# Substitutions in a minibinder against a Butyrivibrio Hpt domain protein

The target is an Hpt domain-containing protein from Butyrivibrio, and the sequence used may cover only one domain. Its site is mostly helical, with methionines and other nonpolar side chains lying among acidic residues. The binder is an 85-residue minibinder that meets this site with two helices.

Target sequence: MTIDSLRAFGANVDEGLERCMGMEDFYIEMIELGISDERFEDLGTCLQEENLDGAFEAVHALKGVIGNLSLTPLYETINELTEHLRSRDKMDYKPLYDKLISQRKAIQDLG

Starting binder sequence: ESLEELRKEKKQADDLWDFYNSLVHAQEPSVIRKVRRKAKEDGDDDDEDEEEEEVREYFDKKYSRAEKFIDRLLDELDEEIEELQ

Co-folded model of the target and the binder:
Amino acid sequence: MTIDSLRAFGANVDEGLERCMGMEDFYIEMIELGISDERFEDLGTCLQEENLDGAFEAVHALKGVIGNLSLTPLYETINELTEHLRSRDKMDYKPLYDKLISQRKAIQDLG
Amino acid sequence: ESLEELRKEKKQADDLWDFYNSLVHAQEPSVIRKVRRKAKEDGDDDDEDEEEEEVREYFDKKYSRAEKFIDRLLDELDEEIEELQ
Repeated sequence: MTIDSLRAFGANVDEGLERCMGMEDFYIEMIELGISDERFEDLGTCLQEENLDGAFEAVHALKGVIGNLSLTPLYETINELTEHLRSRDKMDYKPLYDKLISQRKAIQDLG
Repeated sequence: ESLEELRKEKKQADDLWDFYNSLVHAQEPSVIRKVRRKAKEDGDDDDEDEEEEEVREYFDKKYSRAEKFIDRLLDELDEEIEELQ
């Protein structure tokens, strides 16, 4: 995983590096920690159980993590999930969740 | 020149520390569930002291390097600010 590969993925690396005070290796480590957040799996479990309250809590927490890391493609997917879950919409969440997990795997495969 | 700039850097480092802590602390319930799931698979599922130690080891193994780095950064900025006051 490199700054160049993260930029090609679509991350706003200039913003992310600025928040990490310009420390590239530290920013990359924080990304690795953030994409391995256990709440990605919690979100999936809650959606499968139709526990929309738990799903909203998990995705809202992930929004903060992913936003602070400036991972724009994941952040956009998370925002879409968050707004549907804020309203407790009764819909098929699997396409959006699968998209999010695919985006996480794409970052994991950079390293 | 630097005192005001150092104080801005210290605020940035404080914000980074707050983000790091929220990442670590907010995951604790999820990590407990993960540790319990593994203990059940291994047949070790009734030992609360072992569970607590494995949760602590999860966070230590995964996060201690980042924690030490930020802690050192905060200490260094505090020292530089104190020398200019």

All structures and binding outcomes here are computed predictions rather than assay measurements. Each design is made from, and compared with, the best one so far, called the template.

## 1. L16M and K62E

Per the model, L16M with K62E impairs recognition of the target. In helix 1, M16 keeps the leucine's contacts with target C20 and F26 and adds M21 and M23. In helix 2, E62 gives up the lysine's packing against target L33 and its hydrogen bonds to S36. That loss, together with a new negative charge near an acidic surface, may outweigh the added packing.

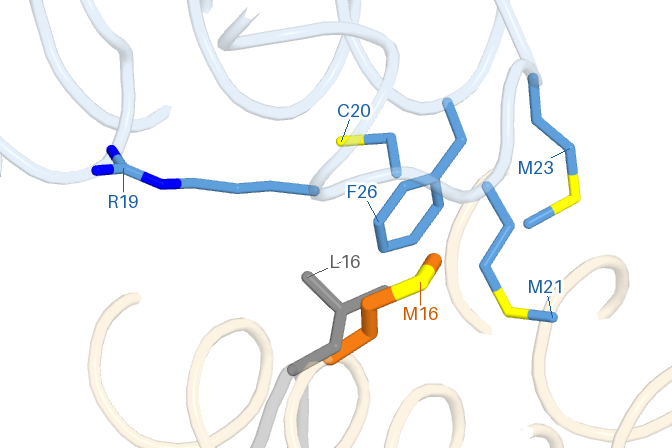
L16M is shown with the old side chain in gray, the new one in orange, and target R19, C20, M21, M23 and F26 in blue. Here and below, any dashes link polar atoms that lie close in one sampled model; the text counts only contacts that most of the models share.

## 2. A13I and L73I

Here A13I with L73I lowers predicted binding. Binder A13 and L73 both rest against target M21 in the template. I13 keeps that contact, while I73 moves to target M23. Isoleucine branches close to the backbone and may fit poorly around this target loop, although the two substitutions cannot be judged separately.

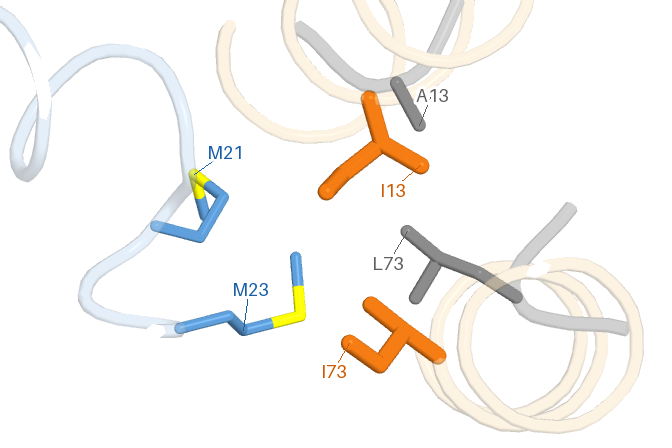
A13I and L73I appear beside target M21 and M23.

## 3. Q27Y and K62H

Judged against the template, Q27Y with K62H confers greatly diminished predicted binding. Y27 lies against target L33 and D37 but lacks the glutamine's hydrogen bond to the E38 backbone. H62 only grazes target E29, abandoning L33 and S36. Binder S30 and Y58 also lose their hydrogen bonds, suggesting that the polar edge of the interface loosens.

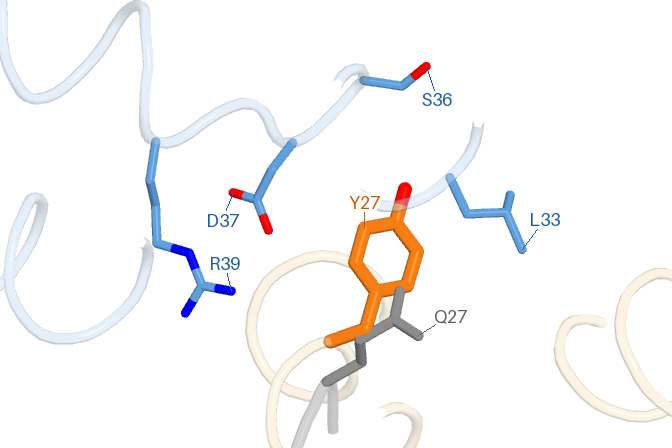
Q27Y is drawn with target L33, S36, D37 and R39, with the old binder overlaid on the new pose.

## 4. L16E and F19Q

The binder carrying L16E and F19Q is predicted to underperform the template by a wide margin. In the template, L16 contacts target C20 and F26, and F19 contacts target M30, N68 and L69. The new design cannot be placed reliably on the target. A likely reason is the cost of burying charged or polar groups against this largely hydrophobic patch.

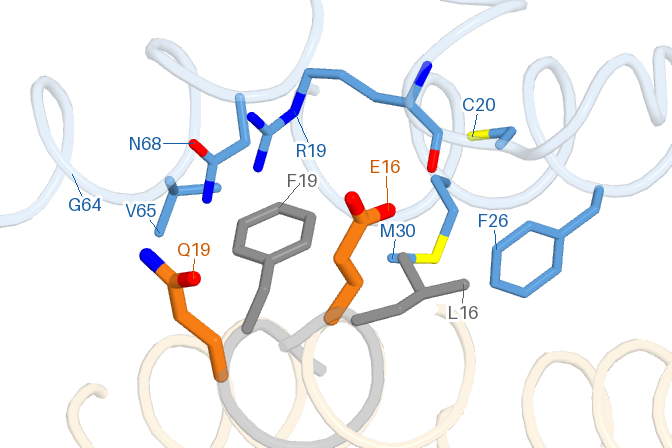
F19Q and L16E are shown with target R19, C20, F26, M30, G64, V65 and N68.

## 5. A26L and F69H

For A26L with F69H, computed binding is about level with the template, which is retained. Binder position 26 only brushes target R39, whether alanine or leucine. H69 keeps the phenylalanine's contact with target F26 but loses M23, while binder A66 gains contact with target E29. The histidine ring may be an adequate partner for F26.

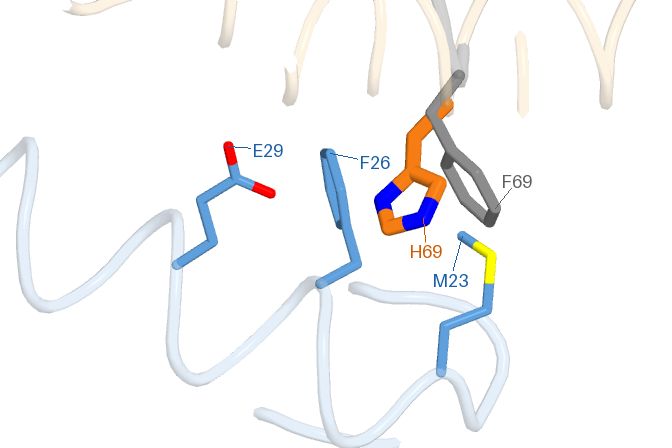
F69H appears with target M23, F26 and E29.

## 6. Q27L and V31R

With Q27L and V31R, predicted binding goes down sharply. L27 trades the hydrogen bond to the target E38 backbone for added packing against L33 and V65. Binder position 31 stays peripheral, skimming target S36 instead of E38. The pose shifts, and binder S30, K34 and Y58 lose polar bonds to target D42 or E38, which the new hydrophobic contacts apparently fail to offset.

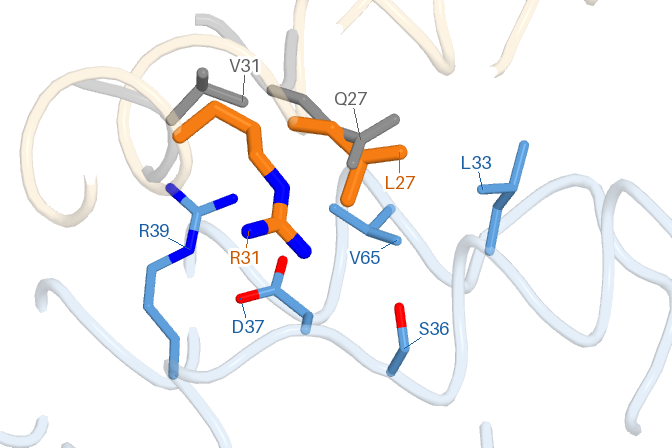
Q27L and V31R are drawn with target L33, S36, D37, R39 and V65, with the old binder overlaid on the new pose.

## 7. F19M and Y58L

Per the model, F19M with Y58L severely impairs recognition. The substitutions remove the ring that sits against target M30, N68 and L69, along with the tyrosine that hydrogen bonds to target E38. No dependable binding geometry emerges. Flexible methionine may be a poor replacement for a flat ring, and leucine has no hydroxyl to offer, so either change could be responsible.

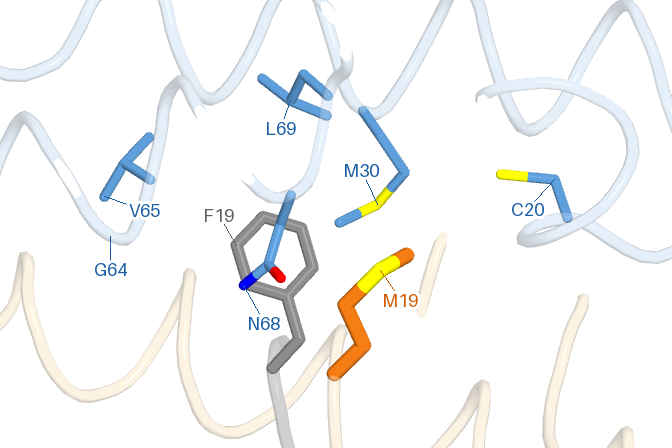
F19M is shown among target C20, M30, G64, V65, N68 and L69.

## 8. S30K and K62L

Here S30K with K62L lowers predicted binding greatly. In the template, S30 hydrogen bonds to target D42, and K62 to target S36. Leucine cannot make the lysine's side-chain hydrogen bonds, and K30 may be too long to replace serine despite its complementary charge. The new pose is too uncertain to check either idea.

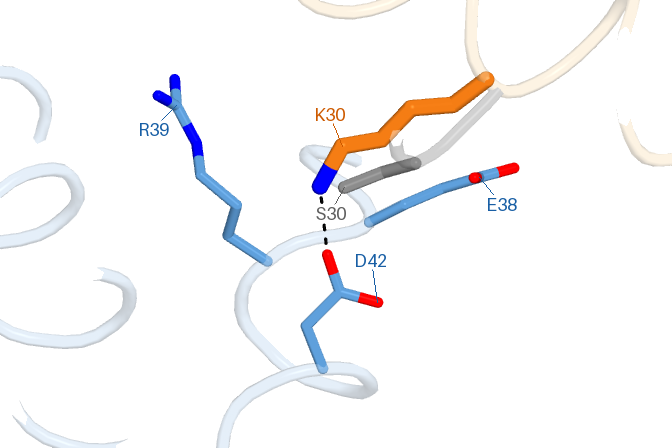
S30K appears with target E38, R39 and D42.

## 9. D75E and E83A

Relative to the template, D75E with E83A confers diminished binding in the model. Neither helix 2 position has a lasting contact with the target, before or after. Binder F69 loses its packing against target M23, but the contacts do not explain how these substitutions cause the decline.

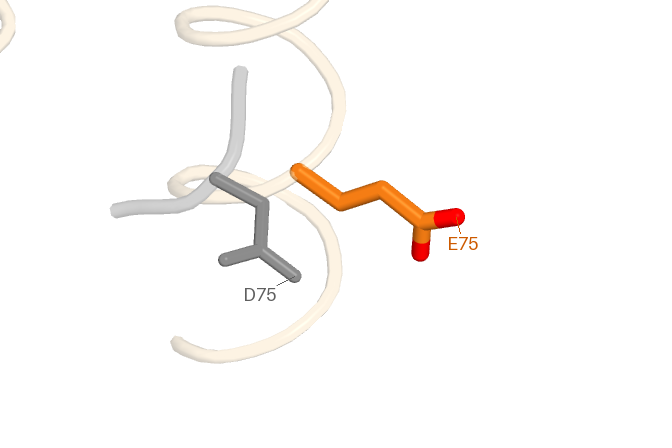
D75E is shown with no target residue near enough to draw.

## 10. Q12W and K62W

The design carrying Q12W and K62W falls far short of the template in predicted binding. Q12 originally lies against target M21, and K62 against target L33 and S36. With tryptophan at both positions, the binder has no well-defined placement. The bulky rings may crowd these parts of the site, and losing the lysine's hydrogen bonds may also contribute.

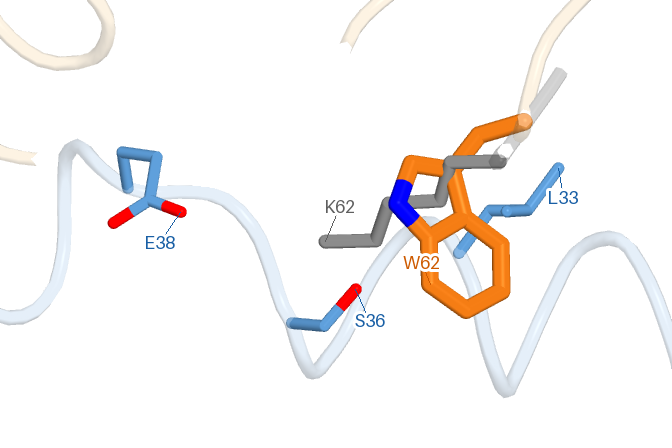
K62W is drawn with target L33, S36 and E38, with the variant overlaid on the earlier design's pose.

## 11. S30D and V31A

For S30D with V31A, the computed outcome is negative for binding. D30 loses the serine's hydrogen bond to target D42 and brings a negative charge close to target E38, while A31 loses the valine's faint contact there. Binder Y58 also disengages from that glutamate. Repulsion between the carboxylates is a plausible cause, though S30D is not tested alone.

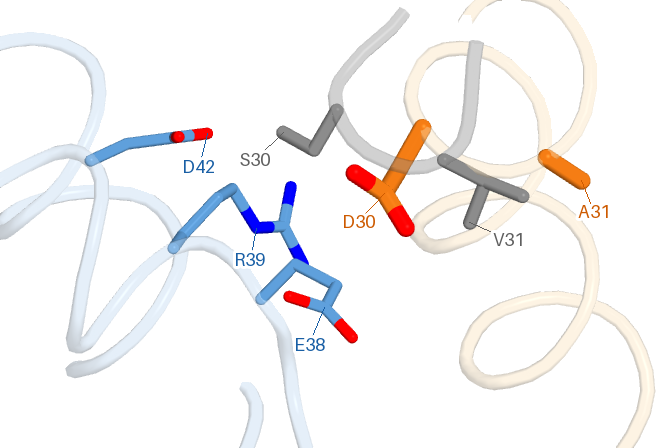
S30D and V31A appear beside target E38, R39 and D42.

## 12. F19Y and A66W

With F19Y and A66W, predicted binding stays roughly put, and the template is kept. Y19 preserves the packing against target M30, N68 and L69 and adds a hydrogen bond to the V65 backbone. Where alanine hardly reaches the target, W66 contacts D25, F26 and E29 and hydrogen bonds to E29. The pose shifts, however, and binder Q27 and S30 lose hydrogen bonds to target E38 and D42, so gains and losses may cancel.

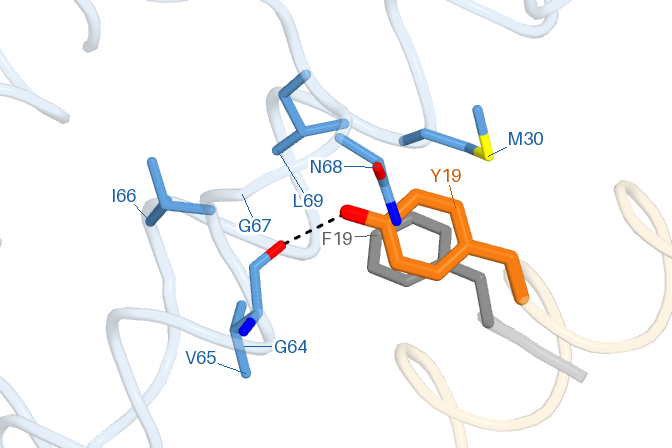
F19Y is shown with target M30 and the stretch from G64 to L69.

## 13. L16I and Y63N

Per the model, L16I with Y63N strongly impairs recognition. I16 retains target C20 and F26 and adds R19 and M21, but the short N63 scarcely reaches target L33, where the tyrosine rests. Binder Q27 and K62 also lose hydrogen bonding. Uncovering L33 may be costly, and the broader contacts of I16 need not mean a better fit.

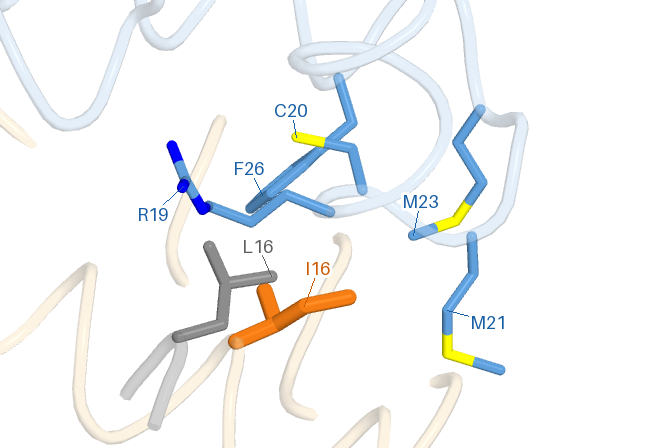
L16I appears among target R19, C20, M21, M23 and F26.

## 14. A66K and I70L

Here A66K with I70L raises predicted binding, and both substitutions enter the template. K66 spans the gap left by alanine, lying against target F26 and E29 and forming a salt bridge with E29. L70 keeps the isoleucine's contact with target F26. Lysine plausibly suits this spot because its hydrocarbon stem can cover the ring while its charged tip meets the acid, although I70L may share the credit.

The pose also shifts. Binder L16 gains target M30, and binder Y20 gains packing against target F26 and a hydrogen bond to E29. In exchange, binder L23 leaves target V65, and binder Q27 leaves target D37 and E38.

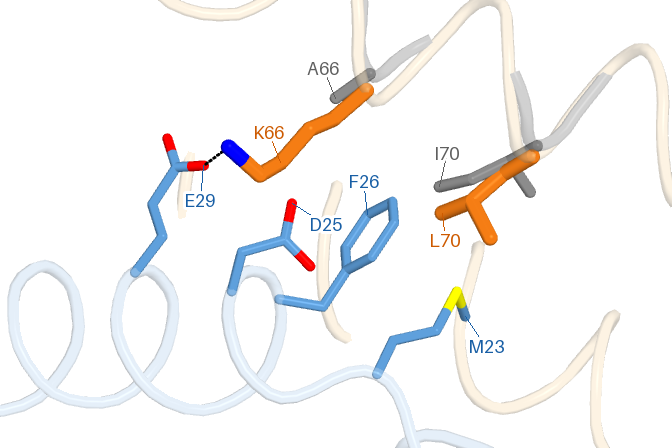
A66K and I70L are drawn with target M23, D25, F26 and E29, with the old binder overlaid on the new pose.

## 15. F19Y and Y63R

Judged against the new template, F19Y with Y63R confers much weaker predicted binding. Y19 again hydrogen bonds to the target V65 backbone, here in place of packing against that residue. R63 loses hold of target L33, and binder Y20 loses target M30. Since F19Y is also present in the neutral design 12, suspicion falls on the loss of Y63, in keeping with design 13.

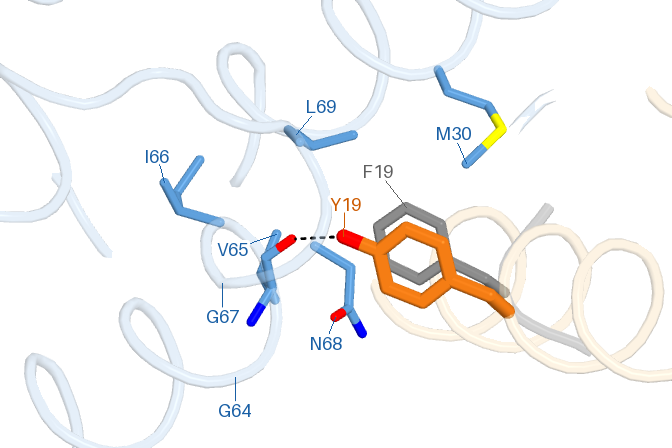
F19Y appears with target M30, V65, N68, L69 and their neighbors.

## 16. W17R and K34Q

The binder carrying W17R and K34Q is predicted to outperform the template and replaces it. Neither position contacts the target consistently before or after the change, as binder K34 has already lost its initial salt bridge to target E38. The contacts therefore leave this gain unexplained.

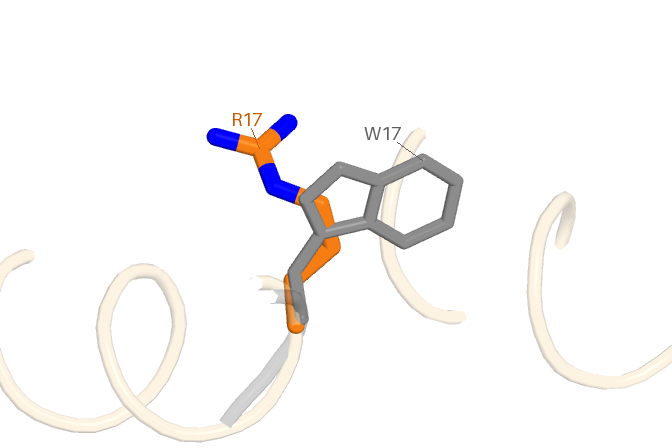
W17R is shown with no target residue within drawing range.

## 17. Y20F and E82A

For Y20F with E82A, the computed effect on binding is negative. Lacking the hydroxyl, F20 cannot hydrogen bond to target E29. It keeps target F26 but exchanges packing against E29 and M30 for L33. Binder position 82 stays off the interface, making Y20F the likelier cause, though designs 9 and 16 show that such positions can matter.

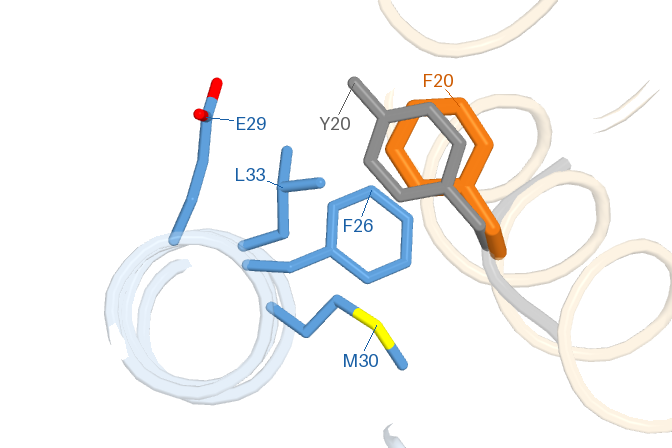
Y20F appears with target F26, E29, M30 and L33.

## 18. E9Q and F69V

With E9Q and F69V, predicted binding goes down. Binder position 9 only grazes target M21 in either form, whereas V69 loses the phenylalanine's contacts with target M23 and F26. Valine is probably too short, consistent with the neutral design 5, in which histidine still reaches F26.

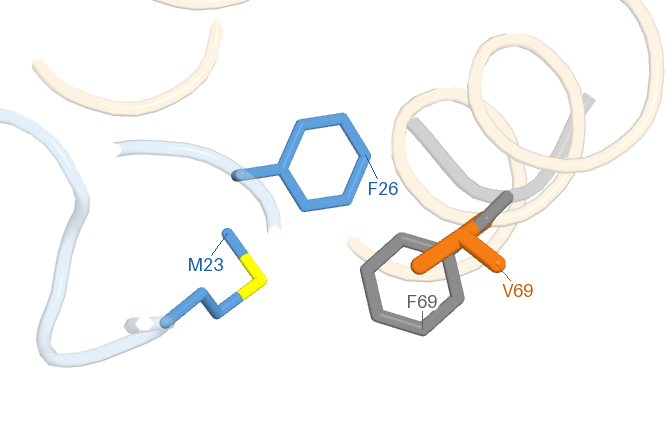
F69V is shown beside target M23 and F26.

## The best design and what the target favors

Design 16 is the best overall. It carries W17R, K34Q, A66K and I70L and is predicted to bind far better than the starting binder, with a confidently modelled interface.

Final sequence: ESLEELRKEKKQADDLRDFYNSLVHAQEPSVIRQVRRKAKEDGDDDDEDEEEEEVREYFDKKYSRKEKFLDRLLDELDEEIEELQ

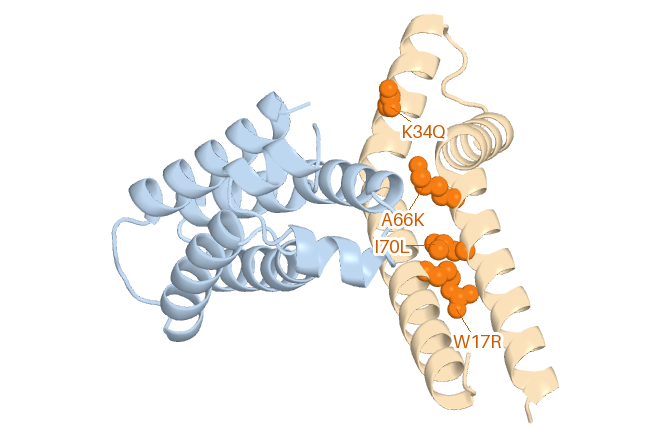
The final complex shows the target in pale blue and the binder in pale orange, with side chains that differ from the start as orange spheres.

The predictions favor hydrophobic coverage from both binder helices. On helix 1, L16 meets target C20 and M30, an aromatic ring at position 19 covers target M30, V65, N68 and L69, and L23 meets target M30 and L33. On helix 2, Y63 covers target L33, while L70 and a ring at position 69 meet target F26. Binder Q12, A13 and L73 gather around target M21.

They also favor polar partners for the target's acids. Target E29 accepts a hydrogen bond from binder Y20 and a salt bridge from binder K66. Target E38 engages binder R33 and S30, and binder Q27 hydrogen bonds to target S36 and the L33 backbone. Every design replacing binder Y58 or K62 fares worse than the starting template, though neither residue is among the final contacts.

Because the substitutions come in pairs, preferences at single positions remain inferences. Within that limit, the predictions argue against polar replacements for the L16 and F19 pair, loss of the rings at binder positions 63 and 69, an acid beside target E38, and trading the hydrogen bonds of binder Y20 or Q27 for nonpolar contact.